# Side-chain changes in a minibinder against a HicB-like antitoxin

The target was a bacterial protein containing a HicB-like antitoxin domain.

Target sequence: MKSLKALRIKIKIGELWVSPELHVLLTMEDNIFVVRCLDFTVSSHGEDERDALKNLAEAIKEYILTAIENDNINTLYDPAHNKYWRMFNEREVRQLHKNFKRSMSVLTESSKKFEKLTAELTYA

Starting binder sequence: MRVRRGDVYVFIFDDEALERVRRRVERKPPLRLREVIEKVREVVDEKLKDRPELVRIIRSNMEAFIRRLFELLS

A model of the two together, with the target as the first chain:
């Protein structure tokens, strides 16, 4: 199992109901994208990230509605095991660091255009 | 630097999805919000007892979620 992304999603049903942010861990398992909602212990999969996430959102919707239909709202909350929350947190930190580097890279590129000579010294 | 959290994806479903539970809700006495919230707190505390920093955040989110569901069930 290889973690690829830590994501936050919301489910909106109609105009009036919006979930809080739900925590999703995307992994690659046997060449299949696997997505886990860590708030409810609901998972799905797909051939790409978008397909997997769409399938997960549908599964979460069905999970919520089924819990309501069966008077099982008190069993609805089933947070994932701590190991998955750790994986999510570690992955999210990496993503924040990568986004920071990308922002710094944009600033460096602008500086490079003004300081043309130094750009070639960093290629090695 | 203020860094936005990663991408937040919003998946939108038509309120037709609520129709199949509306009949169920209208005929039943109200669920006991306080009892459900108490059980949610117990589940979160037990599942995440090794991570008290997560417990606070997750309890708050789940309690808000449950209150929103009860608004639909009223």
């Amino acid at each position: 199992m290889k973690s690829l992304k830590a994501l936050r999603i919301k489910i909106k049903i109609g105009e009036l109901w919006v979930s809080p942010e739900l925590h999703v861990l995307l992994t690659m398992e046997d060449n299949i994208f696997v997505v886990r909602c860590l708030d409810f212990t609901v998972s799905s999969h797909g051939e790409d990230e978008r397909d997997a996430l769409k399938n997960l959102a549908e599964a979460i919707k069905e999970y919520i509605l089924t819990a309501i239909e069966n008077d099982n709202i008190n069993t609805l909350y089933d947070p994932a095991h701590n190991k998955y929350w750790r994986m999510f947190n570690e992955r999210e930190v990496r993503q924040l660091h990568k986004n920071f580097k990308r922002s710094m890279s944009v600033l460096t590129e602008s500086s490079k255009k003004f300081e043309k000579l130094t750009a070639e010294l960093t290629y090695a | 630097m203020r860094v936005r959290r990663g991408d937040v994806y919003v998946f939108i479903f038509d309120d037709e999805a609520l129709e199949r539970v509306r009949r169920r809700v209208e005929r039943k006495p109200p669920l006991r919000l306080r009892e459900v919230i108490e059980k949610v707190r117990e589940v979160v505390d037990e599942k995440l007892k090794d991570r008290p920093e997560l417990v606070r955040i997750i309890r708050s989110n789940m309690e808000a979620f449950i209150r929103r569901l009860f608004e639909l069930l009223s």

All structures and outcomes described here were predicted by a model, and none was measured in an experiment.

## Variant 1: R20→M

R20→M, in the binder's first helix, gave a poorer predicted binder than the starting design, which remained the template. R20 had formed salt bridges with target E62 and E69 and lain against L65. With methionine, the model could not place the binder reliably, plausibly because a neutral side chain cannot pair with those glutamates.

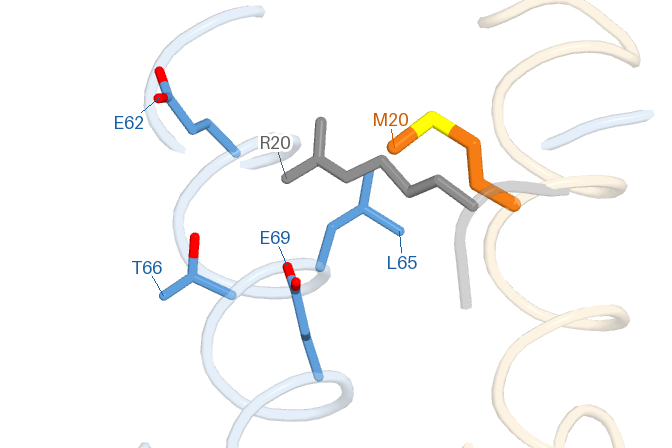
R20→M beside target E62, L65 and E69, with the old side chain gray, the new one orange and target residues blue. The close-ups each come from a single predicted structure, whose polar contacts are dashed; the text counts only contacts that most of the models share.

## Variant 2: F13→I

The calculation disfavored F13→I, in the binder's second strand. F13 had packed against target I11, A57, E58 and K61, while its backbone hydrogen-bonded to K12 and G14. The variant had no dependable binding pose, suggesting that the shorter, branched isoleucine could not fill the ring's space.

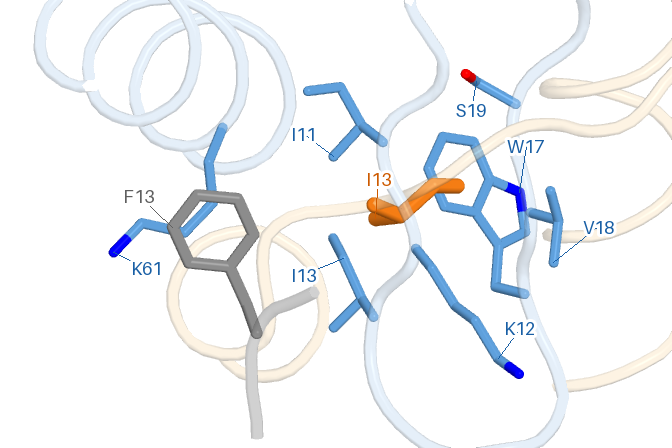
F13→I laid onto the template's pose, near target I11, I13, W17 and K61.

## Variant 3: R20→W

Predicted affinity fell with R20→W in the first helix. As with methionine, the binder's placement became uncertain. Neither a flexible nonpolar chain nor a large ring replaced arginine, which pointed to its salt bridges with target E62 and E69 as the important feature.

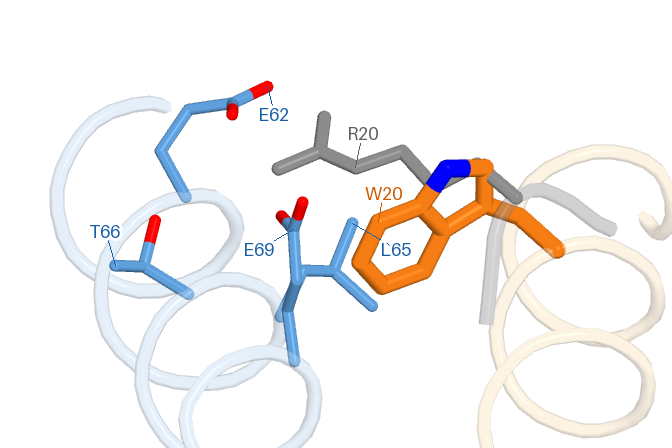
R20→W with target E62, L65, T66 and E69.

## Variant 4: F65→I

F65→I, in the binder's third helix, was predicted to weaken binding. The phenylalanine had nestled among target W17, S19, P20, F40, I64, L76 and Y77. No convincing complex emerged with isoleucine, which was probably too small for this broad, largely hydrophobic pocket.

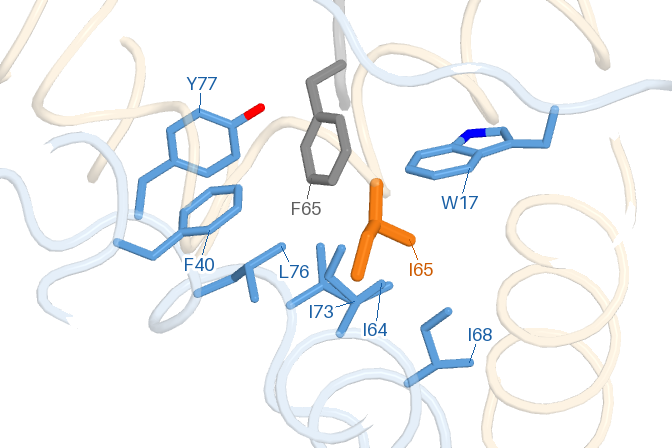
F65→I superimposed on the template's pose, among target W17, F40, I64, L76 and Y77.

## Variant 5: I66→V

By the model, I66→V in the third helix made the design less likely to bind. I66 had rested on target Y77, and the valine variant could not be positioned with confidence. Losing one carbon may have loosened the packing, although that contact alone hardly explained the result.

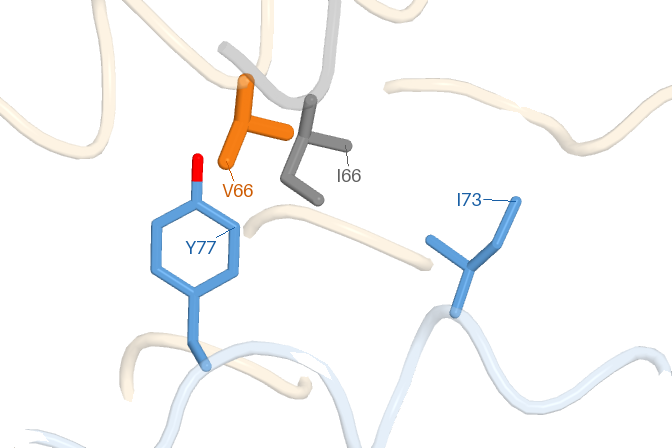
I66→V laid onto the template's pose, beside target I73 and Y77.

## Variant 6: I58→L

I58→L, also in the third helix, left predicted affinity about the same. Both isomers packed against target W85, which apparently accepted either branching pattern. The starting design stayed the template.

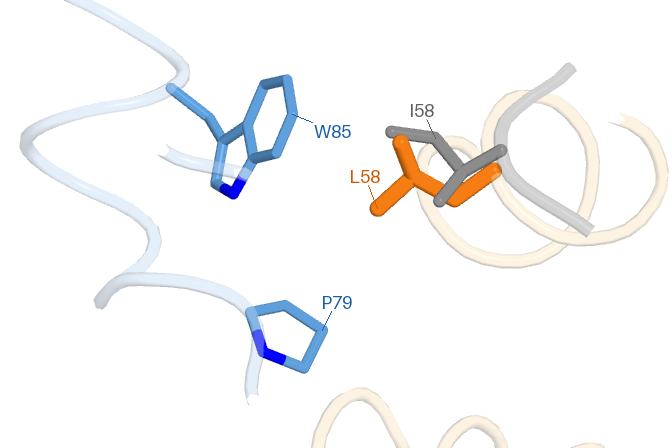
I58→L next to target P79 and W85.

## Variant 7: R24→Y

R24→Y, in the first helix, produced a far better predicted binder and became the template. Arginine had formed a salt bridge with target D71. Tyrosine hydrogen-bonded to that residue and also packed against target I68, so it probably suited the site by combining a polar tip with a nonpolar ring.

Other contacts shifted too. Binder R27 gained a hydrogen bond to the backbone of target E69, and binder V44 and I58 met target P79. Binder L31 left target I73, while binder M62 lost its packing with target D39 and its backbone hydrogen bond to Y77. The benefit may therefore have been more than local.

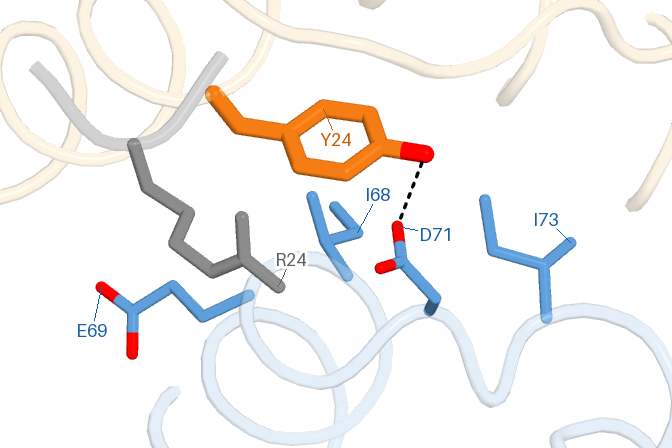
R24→Y with target I68, E69, D71 and I73.

## Variant 8: L69→W

L69→W, in the third helix, produced a far poorer predicted binder than the new template. Leucine had only grazed target W17, I64, I68, I73 and L76, whereas tryptophan pressed against W17, I68 and I73. Contacts appeared elsewhere, including a salt bridge from binder K28 to target D71, but binder V36 lost target I73 and N74, and binder V44 lost target P79. The bulky ring may have pried the second helix away from the target. Closer contact at the changed position was no guarantee of a better design.

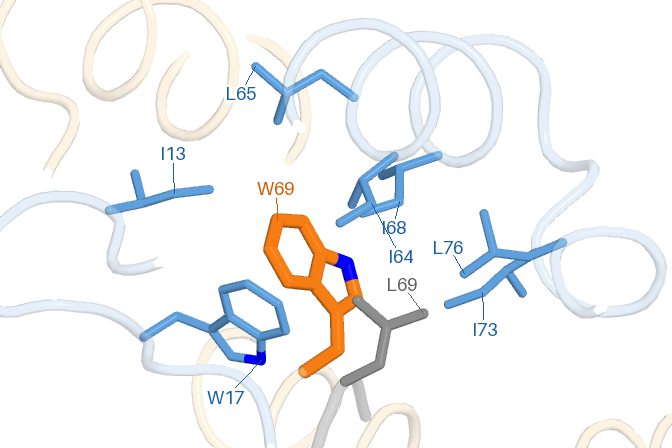
L69→W among target W17, I64, I68, I73 and L76.

## Variant 9: A64→E

The third-helix change A64→E was disfavored by the calculation and was dropped. Alanine had sat against target P20, while glutamate found no lasting partner. A small methyl group likely suited the nonpolar proline ring better than a carboxylate, which is costly to remove from water.

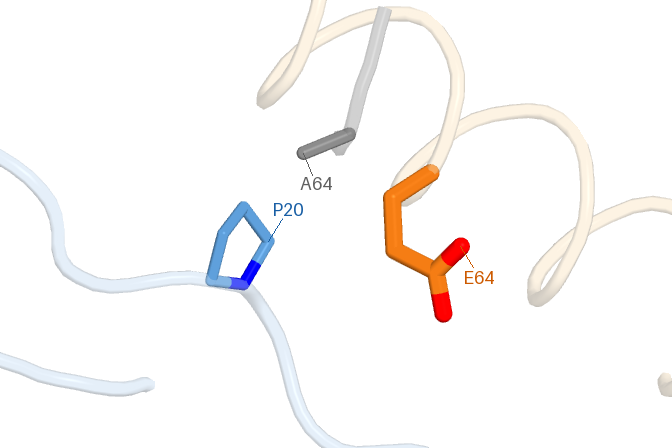
A64→E beside target P20.

## Variant 10: R2→V

Predicted affinity rose with R2→V in the binder's first strand, and the change joined Y24 in the template. Arginine had made no consistent target contact, but valine packed against target L53. Elsewhere, binder A17 gained contact with target K61, and binder N61 lost contact with target H23. Both the hydrophobic pairing and valine's preference for strands may have helped.

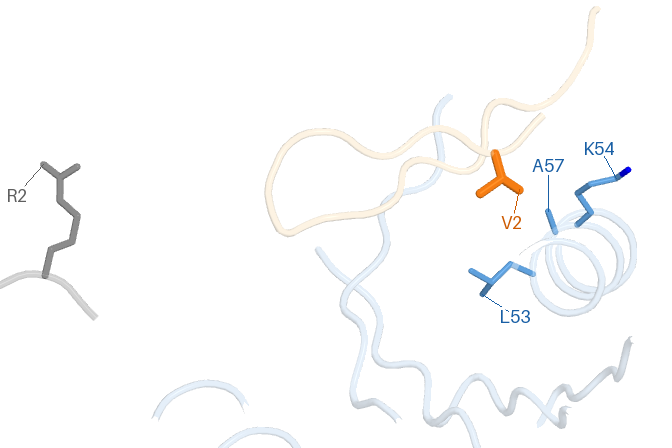
R2→V near target L53, K54 and A57, with the old binder laid onto the new pose.

## Variant 11: V40→N

V40→N, in the binder's second helix, was predicted to strengthen binding and was carried forward with V2 and Y24. Valine had simply leaned on target Y77. N40 kept that packing, hydrogen-bonded to the backbone of target I73, N74, L76 and Y77, and made a backbone-to-backbone bond with N74. Binder V43 also reached target T75, and binder L54 reached target N82. An amide can both donate and accept hydrogen bonds, so it probably satisfied groups in this target loop that valine could not.

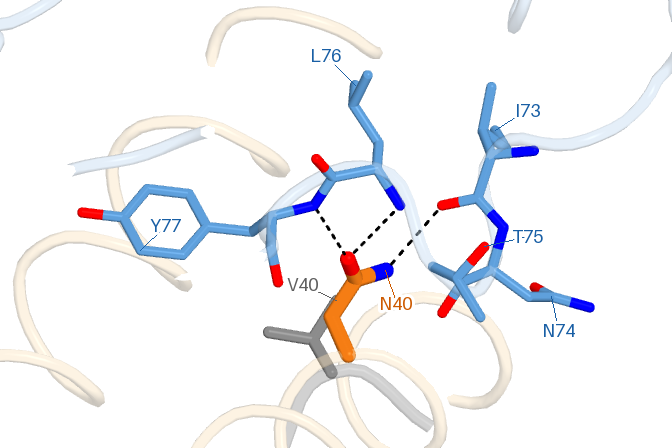
V40→N alongside target I73, N74, T75, L76 and Y77.

## Variant 12: L54→K

The calculation was essentially indifferent to L54→K in the third helix, so the template kept leucine. L54 had packed against target N82 and W85, whereas lysine merely brushed N82 and N89. New contacts from binder V43, V44 and A64 to target D78, Y77 and P20, respectively, may have offset the loss.

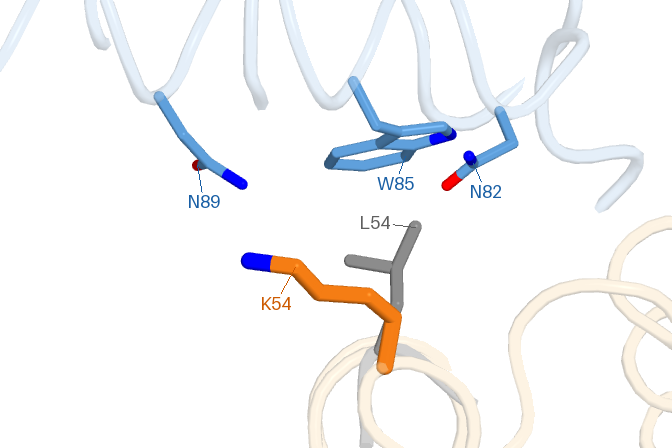
L54→K with target N82, W85 and N89.

## Variant 13: R51→Q

R51→Q, in the loop between the binder's second and third helices, gave a comparable predicted binder and was not retained. Glutamine preserved the packing against target N82 and removed a positive charge near target R86. That apparent repulsion seemed to cost little, perhaps because water screened it.

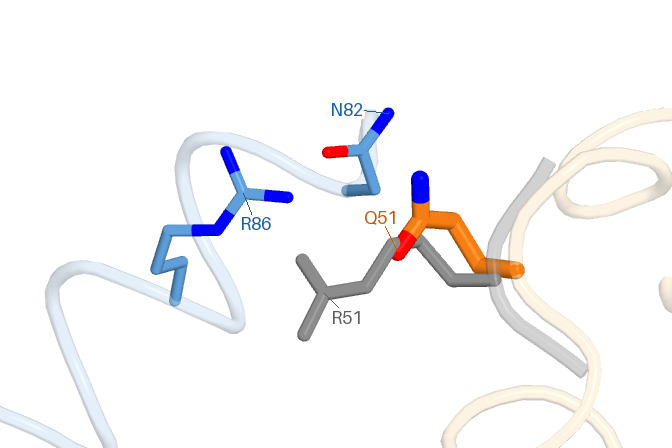
R51→Q near target N82 and R86.

## Variant 14: R51→A

With R51→A in the same loop, predicted affinity held steady and the template was unchanged. Even alanine touched target N82, and binder V2, L31 and V44 gained contacts with target K54, I73 and Y77, respectively. Together with the glutamine variant, this suggested that neither charge nor length mattered much here.

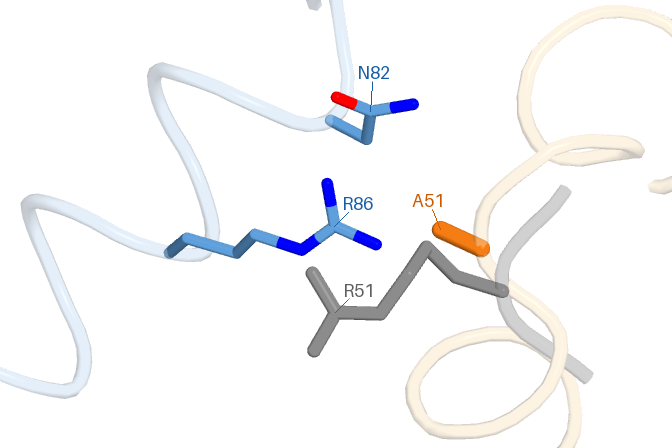
R51→A near target N82 and R86.

## Variant 15: I58→L

On the template carrying V2, Y24 and N40, the third-helix change I58→L left the design about as likely to bind, by the model, and was not kept. Either side chain packed against target P79 and W85. Binder V2 gained target K54, while target Y77 exchanged its contact with binder F65 for one with binder V44. The position again appeared to tolerate both shapes.

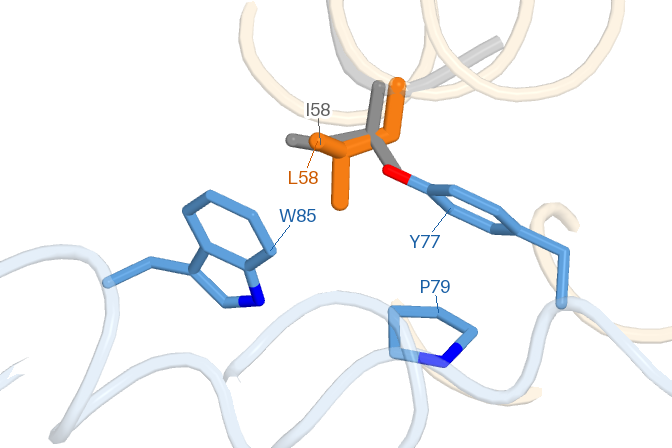
I58→L with target Y77, P79 and W85.

## Variant 16: F11→R

Predicted affinity fell sharply with F11→R in the second strand. F11 had packed against target I9, L56, A57 and I60, with backbone hydrogen bonds to K10 and K12. Arginine lost these interactions, instead forming a salt bridge with target E15 and lying against the like-charged K12. Binder Y9 lost target I9, and binder F13 lost target I13 and I60, although binder F65 gained target P20 and L76. The hydrophobic patch probably could not accommodate a charge, and the strand pairing suffered with it.

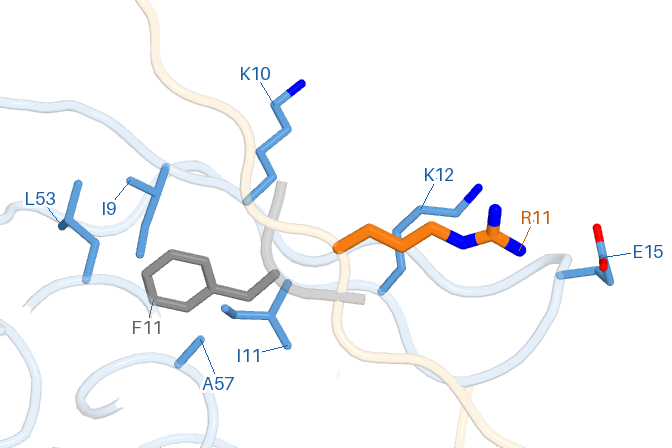
R11 replacing F11 (F11→R) among target I9, K10, K12, E15 and A57.

## The final design

The best design combined R2→V, R24→Y and V40→N. It was a far better predicted binder than the start, and its interface was modelled with confidence.

Final binder sequence: MVVRRGDVYVFIFDDEALERVRRYVERKPPLRLREVIEKNREVVDEKLKDRPELVRIIRSNMEAFIRRLFELLS

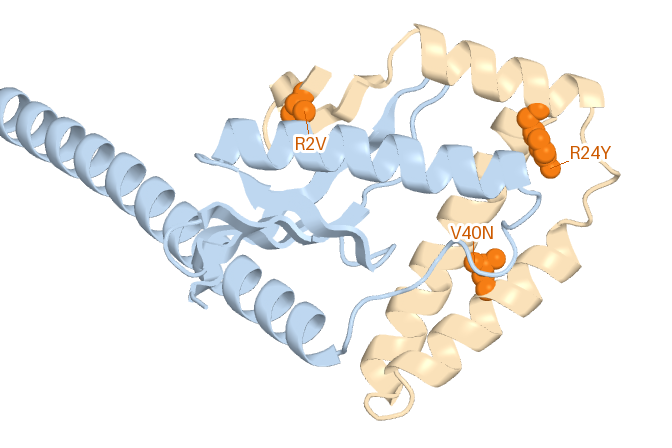
The final complex, with the target pale blue, the binder pale orange and the side chains from R2→V, R24→Y and V40→N as orange spheres.

## What the predictions favored against this target

The predictions favored a binder strand paired with the backbone of target R8 to K12, with aromatic F11 and F13 of the binder covering the adjacent hydrophobic surface. On the neighboring binder strand, valine was preferred to arginine at position 2.

In the binder's first helix, they favored positively charged R20 opposite target E62 and E69, and tyrosine at position 24 to reach both target I68 and D71. In the second helix, asparagine at position 40 suited the backbone of the target loop from I73 to Y77. The third helix did best with a ring at 65, isoleucine over valine at 66, and small alanine at 64.

The changes most strongly disfavored were a charged arginine at binder position 11 and a bulky tryptophan at 69. The calculation also argued against isoleucine at 13 or 65, methionine or tryptophan at 20, and glutamate at 64. Binder positions 51, 54 and 58 tolerated the changes tried but offered no predicted gain.